User: An arginine near the end of my target, a cobaltochelatase subunit from an unclassified Candidatus Accumulibacter, sits beside a glutamate and faces an antibody Fv. Numbering runs sequentially along each chain.

Target: MQPATVVGLQQWAAHVTLDERVLAYAVAIVRASRDTPGLASGAGPRGPIALVRAARARALIGGRGFATPDDVKAVALPALRHRVTPTAEAEIEGLTADELLHSLLERVPAPRL

Starting Fv: VH: QVQLTESGPGLVAPSQSLSITCTVSGFSLTSYSVHWVRQPPGKGLEWLVVIWSDGTTHYNSALKSRLSISKDNSKSQVFLKMNSLQTDDTAMYYCARQSAMDYWGQGTTLTVSS VL: DIELTQSPATLSVTPGDSVSLSCRASQSVYDKLHWYQQKSHESPRLLIKYADELESGIPSRFSGSGSGTDFTLSINSVETEDFGMYFCQQSIRRPVTFGGGTKLEIK

Here is the predicted structure of the unmutated complex.
Amino acid sequence: MQPATVVGLQQWAAHVTLDERVLAYAVAIVRASRDTPGLASGAGPRGPIALVRAARARALIGGRGFATPDDVKAVALPALRHRVTPTAEAEIEGLTADELLHSLLERVPAPRL
Amino acid sequence: QVQLTESGPGLVAPSQSLSITCTVSGFSLTSYSVHWVRQPPGKGLEWLVVIWSDGTTHYNSALKSRLSISKDNSKSQVFLKMNSLQTDDTAMYYCARQSAMDYWGQGTTLTVSS
Amino acid sequence: DIELTQSPATLSVTPGDSVSLSCRASQSVYDKLHWYQQKSHESPRLLIKYADELESGIPSRFSGSGSGTDFTLSINSVETEDFGMYFCQQSIRRPVTFGGGTKLEIK
Repeated sequence: MQPATVVGLQQWAAHVTLDERVLAYAVAIVRASRDTPGLASGAGPRGPIALVRAARARALIGGRGFATPDDVKAVALPALRHRVTPTAEAEIEGLTADELLHSLLERVPAPRL
Repeated sequence: QVQLTESGPGLVAPSQSLSITCTVSGFSLTSYSVHWVRQPPGKGLEWLVVIWSDGTTHYNSALKSRLSISKDNSKSQVFLKMNSLQTDDTAMYYCARQSAMDYWGQGTTLTVSS
Repeated sequence: DIELTQSPATLSVTPGDSVSLSCRASQSVYDKLHWYQQKSHESPRLLIKYADELESGIPSRFSGSGSGTDFTLSINSVETEDFGMYFCQQSIRRPVTFGGGTKLEIK
């Protein structure tokens, strides 16, 4: 994908509607990453921005003008896997960021729209 | 209403393959993981495999060489295949939603017998 | 693999008694420990998730406690519909594992 095409998609994705409850869900996931046993550090303040951007892009690719909680959940692992760090204990035990993220995503309730 | 329903062949001969389908309703396979768990008659529960919402899979390593899982998100179906069946694969097979398995199907019985 | 050891294997009680069921993990599962009830010829039913969170629709006489390696399911004032098998399950590590179960039966 060429750079100009990527910029164009990002500009169109910015117009994808985001309900305040969907934004709150993205924030809740990131906050949970900072309070999950097994993670030494969670995603920082830019984590919700990354989630929202990816969710809007997913909605756009799916032909929709609005992002859903499903869009946020679907992009959470790729958006956050490099923004969290397992504890030393978890790493010694062989736990990965993906395993810990799968677990926390199942625990954070998705809003109903 | 969240619901999971397993369907399978019932009786299969040794060395053949099992194909079981989990049909779900009331939730999206793009938002929830689905697990397969089996229970031999009168015995405990054995986890087989998970397919995550993003399509990533993880298998019980003791069975990995014989198992495969896939799904069709648009049909709300998860598919389990198990090869090289033996009599000790006789069990009730369940699909369940999430790792804290909040919803279970009713189960489908598999009997492996000559 | 994480082994979950449930005790006792069988617990005989009279309705109205309060009971505690134990689940011990061979290594820490943090709070990723869940409890299920299974009656004869039925699918398991989730009671408690993440050690101490009561699942929606489950009576408040059920409660869970513990973290790390030692976990307890408590039933305050057992009712006749509570008799059956109880399993614990961990979800922190692959393979996901279940305990061997505790049978709660009428005395």

What kind of evidence is there on substitutions in this Fv?

Advisor: Every structure here is a computed model and every binding outcome a prediction, with nothing measured. Each mutant is built on the running best and compared with it.

User: VL Asp31 forms a salt bridge with that arginine, the target's Arg107. Is complex formation favoured or disfavoured by threonine in its place?

Advisor: Strongly disfavoured, by prediction. The mutant has no reliable modelled position on the target, but losing the negative charge beside Arg107 is the likely cause.

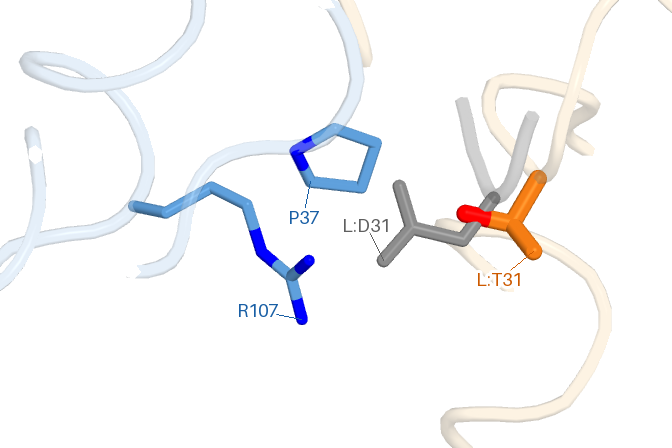
Threonine in place of VL Asp31 near Pro37 and Arg107, with the old side chain gray, the new one orange and target residues blue. These views use one predicted model apiece and draw its polar contacts as dashes; the description keeps to bonds found in a majority of the models.

User: VL Glu53 also pairs with Arg107. Would glutamine in its place leave the Fv binding any differently?

Advisor: Yes, much more weakly, the model predicts, and again the pose is uncertain. Glutamine keeps the size but drops the charge, suggesting that Arg107 needs both acidic partners.

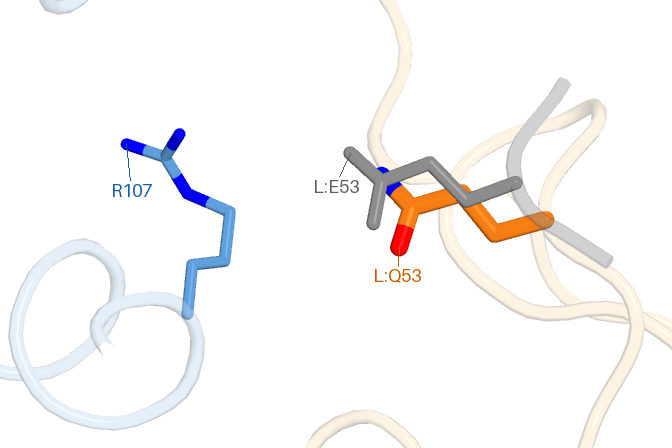
Glutamine in place of VL Glu53, with the target's Arg107.

User: VH His35 makes no consistent contact with the target. Does asparagine in its place reduce affinity?

Advisor: Yes, predicted affinity decreases. No dependable pose emerges, and the contacts don't explain the loss.

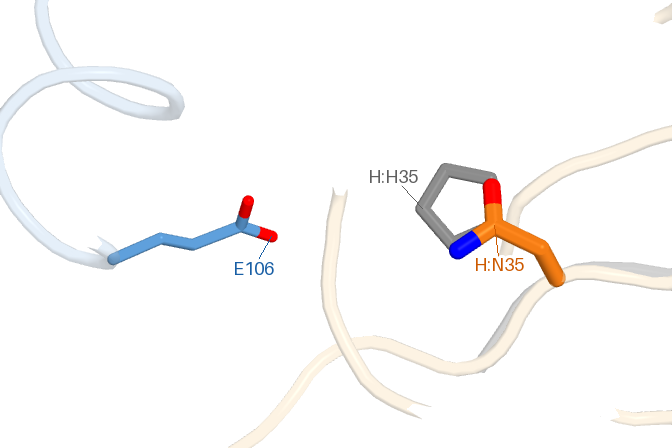
Asparagine in place of VH His35, with the target's Glu106.

User: VH Ser99, in CDR-H3, hydrogen-bonds to the target's Glu106 through both backbone and side chain. Is binding preserved with threonine in its place?

Advisor: No, computed binding is reduced, and the Fv's placement becomes doubtful. Threonine keeps the hydroxyl, but its extra methyl may crowd a closely fitted pair of bonds.

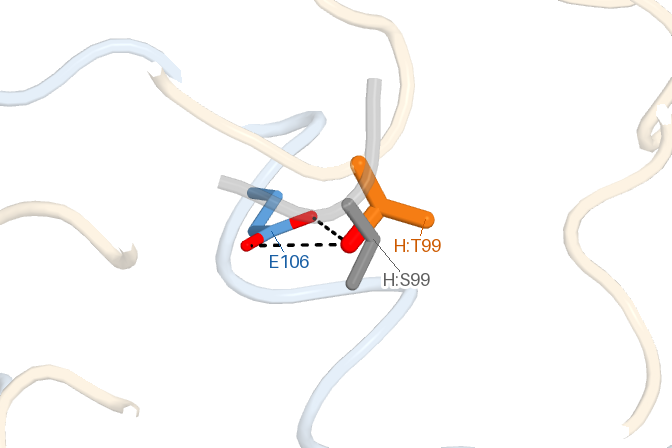
Threonine in place of VH Ser99, with the target's Glu106.

User: VH Ser31 hydrogen-bonds to the target's Asp70 and, through its backbone, to Lys73. Does threonine in its place tighten or loosen the modelled complex?

Advisor: It loosens the modelled complex. The Lys73 bond survives, but threonine merely rests against Asp70, and VH Trp52 loses contact with Glu106. Branching probably turns the hydroxyl away from the carboxylate.

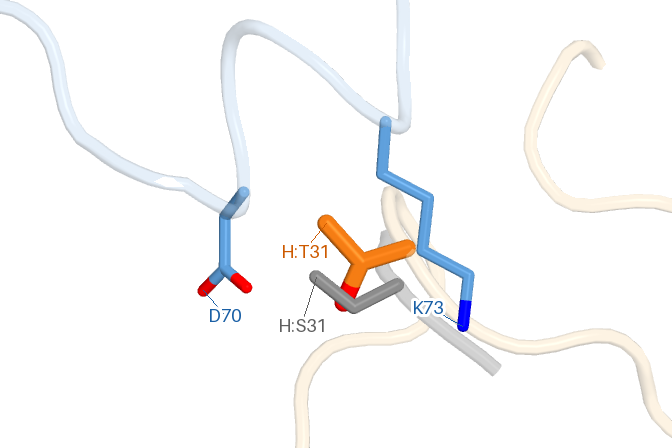
Threonine in place of VH Ser31, with the target's Asp70 and Lys73.

User: VH His58, in CDR-H2, has no lasting contact with the target. Does asparagine in its place improve binding?

Advisor: Yes, predicted binding improves, making this the running best. Asn58 only grazes the target's His102, while VH Thr30 gains a hydrogen bond to Asp70. The benefit may be indirect, with a smaller residue letting the VH loops settle.

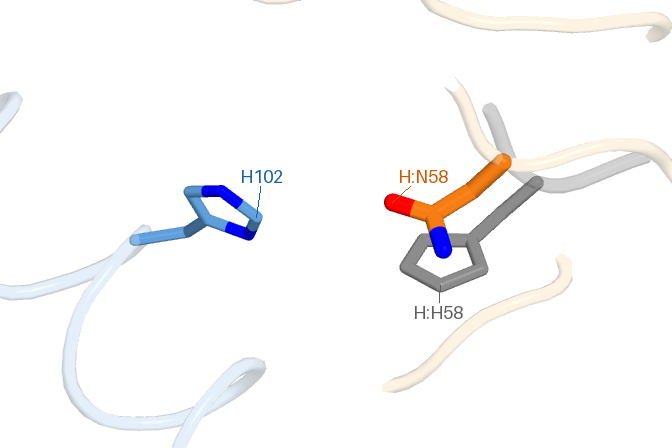
Asparagine in place of VH His58, with the target's His102.

User: VL Lys32 holds a positive charge close to Arg107. Is complex formation favoured or disfavoured by valine in its place?

Advisor: Neither; predicted formation is about the same, so lysine stays. Valine makes no steady contact, and packing is lost between VH Trp52 and Glu106, VL Tyr30 and Gly38, and VL Ile92 and Leu95. Those losses may offset the relief from repulsion.

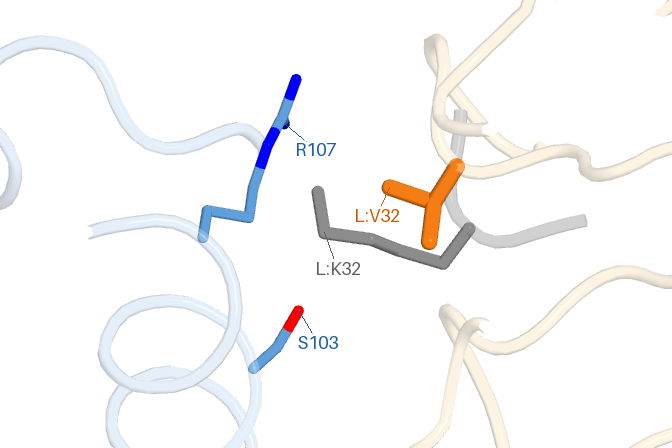
Valine in place of VL Lys32, with the target's Ser103 and Arg107.

User: VL Val96, in CDR-L3, has no regular target contact. Would phenylalanine in its place make the Fv bind differently from the running best?

Advisor: Yes, more strongly in the model, and Phe96 joins VH Asn58 in the running best. It makes no steady target contact either, so the contacts offer no explanation. The ring might brace the loops where VH meets VL.

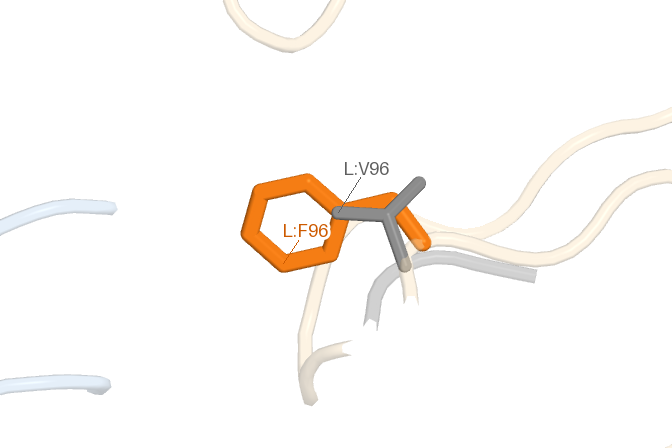
Phenylalanine in place of VL Val96, with no target residue close enough to draw.

User: VL Arg94 forms a salt bridge with the target's Glu99. Does glutamine in its place reduce affinity?

Advisor: Yes, computed affinity decreases. Glutamine hardly reaches Glu99, so a shorter, neutral side chain seems a poor match for this acidic spot.

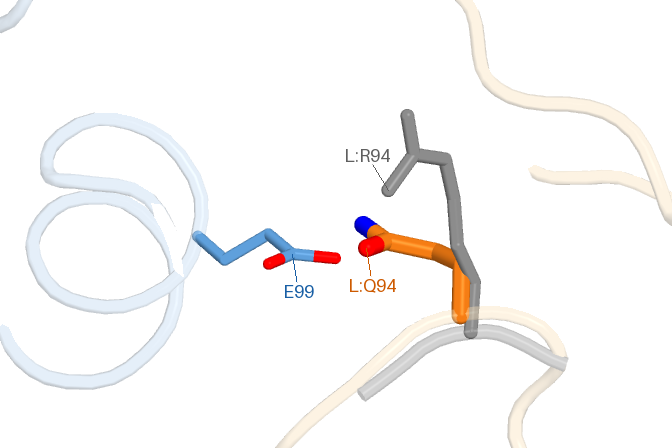
Glutamine in place of VL Arg94, with the target's Glu99.

User: VH Ala100 just brushes Glu106. Is binding preserved with aspartate in its place?

Advisor: Yes, essentially preserved in the prediction, and alanine stays. Aspartate has no stable target contact, which may explain why its charge is tolerated. VL Gln27 gains packing on the target's Glu93, and VL Arg94 a backbone hydrogen bond to Glu99, without net benefit.

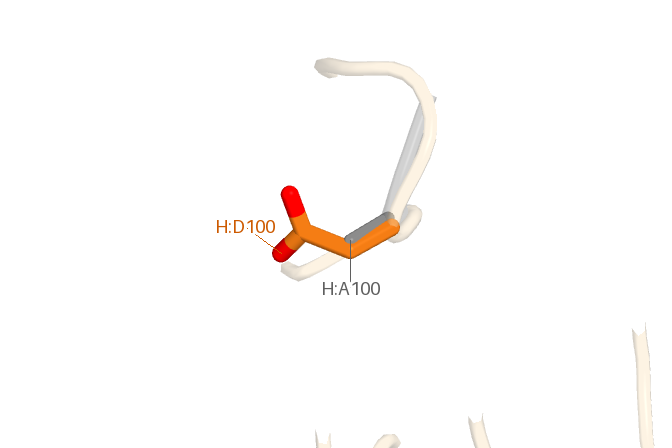
Aspartate in place of VH Ala100, with no target residue close enough to draw.

User: VH Thr56 lightly touches His102. Does serine in its place tighten or loosen the complex?

Advisor: Neither; the modelled complex is about as tight, and threonine stays. The faint contact disappears, so it probably contributes little.

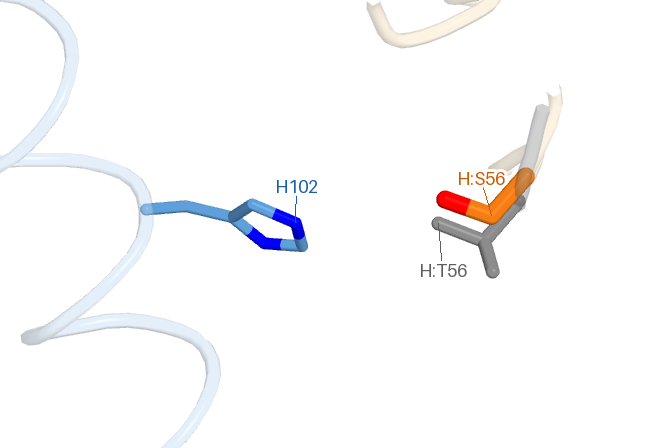
Serine in place of VH Thr56, with the target's His102.

User: VL Lys32 still sits near Arg107. With VL Phe96 now present, does valine in place of Lys32 improve binding?

Advisor: Yes, predicted binding improves, and Val32 enters the running best. It skims the target's Ser103 and Arg107, while VL Arg94 trades its salt bridge for a backbone hydrogen bond to Glu99 and a hydrogen bond to His102. Removing repulsion plausibly helps, but since the same substitution is neutral without Phe96, the benefit appears to depend on its surroundings.

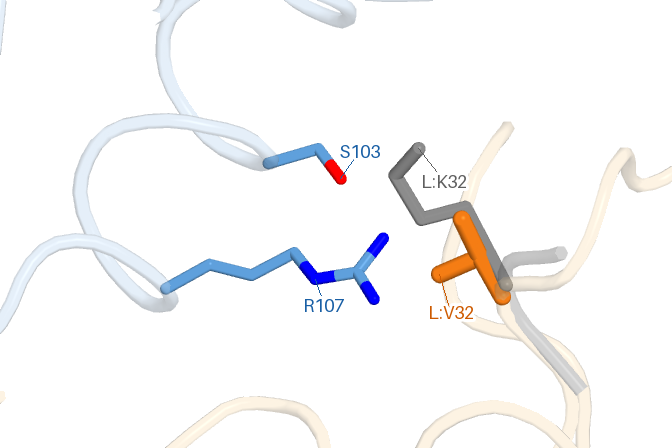
Valine in place of VL Lys32, with the target's Ser103 and Arg107.

User: VL Tyr30 lies against the target's loop residues Pro37, Gly38 and Leu95. Is complex formation favoured or disfavoured by tryptophan in its place?

Advisor: Heavily disfavoured, in the model. Tryptophan keeps those contacts and adds the target's Glu89 and Ala90, and VL Arg94 regains its salt bridge. However, Arg94 loses its backbone bond, VL Ile92 leaves Leu95, and VH Asp54 leaves Ala74. The larger ring may shift the whole Fv.

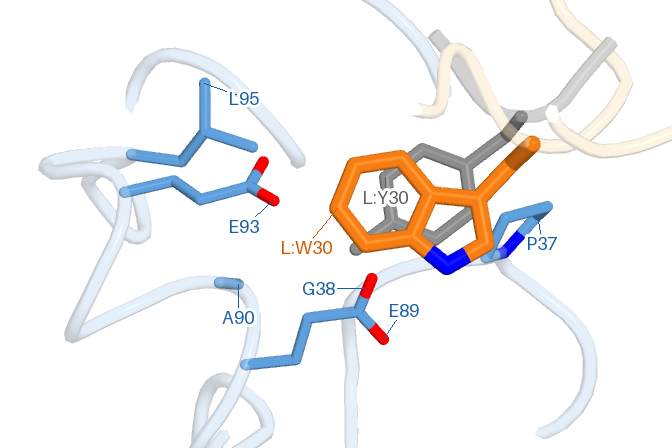
Tryptophan in place of VL Tyr30, with the target's Pro37, Gly38, Glu89, Ala90, Glu93 and Leu95.

User: Back to VL Asp31 and its salt bridge with Arg107. Would asparagine in its place change binding?

Advisor: Yes, binding is predicted to be far weaker. Asparagine scarcely touches Arg107. VL Arg93 shifts its hydrogen bond from the backbone of Glu93 to that of Gly94 and pairs with Glu99, while VL Arg94 loses its backbone bond. Both threonine and the closely shaped asparagine fare badly here, which points to charge.

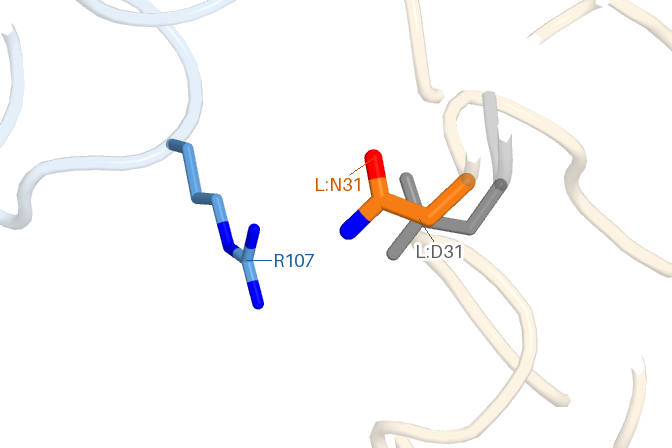
Asparagine in place of VL Asp31, with the target's Arg107.

User: VH Ala100 still only brushes Glu106. Does valine in its place reduce affinity?

Advisor: Yes, modelled affinity decreases. Valine's contact is just as faint, and VL Arg94 stops packing against Glu99. Since aspartate is tolerated in an earlier design, the trouble may be branching next to the backbone more than size.

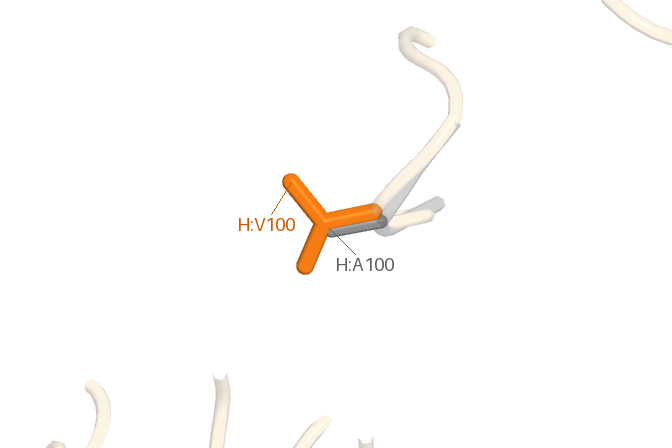
Valine in place of VH Ala100, with no target residue close enough to draw.

User: VH Trp52 rests on His102. Is binding preserved with tyrosine in its place?

Advisor: No, predicted binding is greatly reduced. Tyrosine still meets His102, but VL Arg94 loses its hydrogen bonds to Glu99 and His102 and reverts to the salt bridge. The broader indole may be needed to support that arrangement.

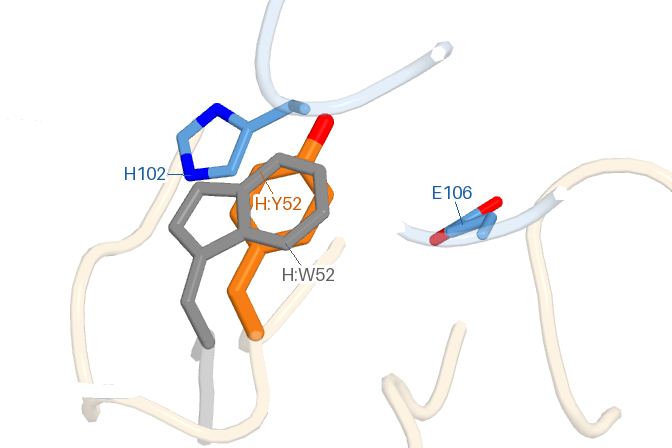
Tyrosine in place of VH Trp52, with the target's His102 and Glu106.

User: VL Ile92 sits against Leu95. Does valine in its place tighten or loosen the complex?

Advisor: It loosens the modelled complex greatly. Valine still touches Leu95, but VL Arg94 again swaps both hydrogen bonds for the salt bridge, and VH Asp54 leaves Ala74. Isoleucine's extra carbon probably helps seat CDR-L3.

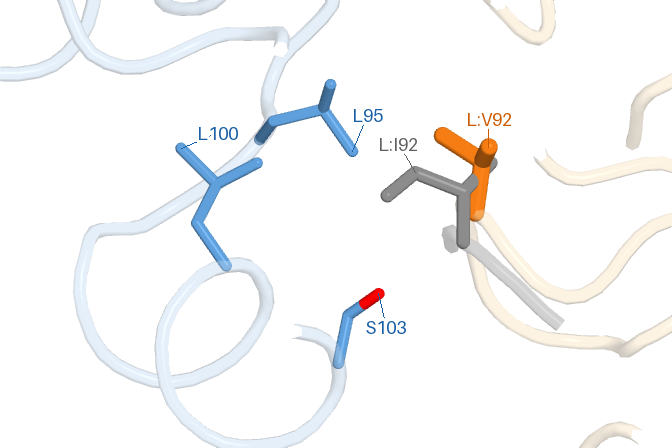
Valine in place of VL Ile92, with the target's Leu95, Leu100 and Ser103.

User: Which design is best overall?

Advisor: The one with asparagine in place of VH His58, phenylalanine in place of VL Val96 and valine in place of VL Lys32. It is predicted to bind far better than the starting Fv, with a confidently modelled interface.

Final Fv: VH: QVQLTESGPGLVAPSQSLSITCTVSGFSLTSYSVHWVRQPPGKGLEWLVVIWSDGTTNYNSALKSRLSISKDNSKSQVFLKMNSLQTDDTAMYYCARQSAMDYWGQGTTLTVSS VL: DIELTQSPATLSVTPGDSVSLSCRASQSVYDVLHWYQQKSHESPRLLIKYADELESGIPSRFSGSGSGTDFTLSINSVETEDFGMYFCQQSIRRPFTFGGGTKLEIK

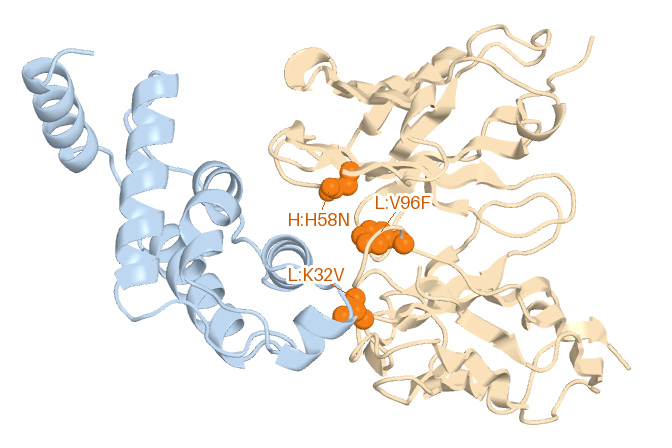
The final complex, with the target pale blue, the Fv pale orange and the side chains that differ from the start as orange spheres.

User: So what does this target want from a binder?

Advisor: The predictions favour two acids, VL Asp31 and Glu53, around Arg107, with VL Tyr50 packed against it. They favour small hydrogen-bonding side chains at the target's carboxylates: VH Ser99 at Glu106, alongside Ser33, and VH Ser31 at Asp70. Packing works best with VH Trp52 on His102, VL Ile92 on Leu95 and VL Tyr30 over Pro37 and Gly38. VL Arg94 suits Glu99 and His102, though regaining its salt bridge is no sign of improvement.

The predicted gains come from residues with little direct contact: VH Asn58, VL Phe96 and, once that ring is present, a neutral VL Val32. The models argue against neutralising either acid or VL Arg94, adding branched side chains at VH positions 31, 99 or 100, putting asparagine in place of VH His35, and resizing the three packing residues, even conservatively.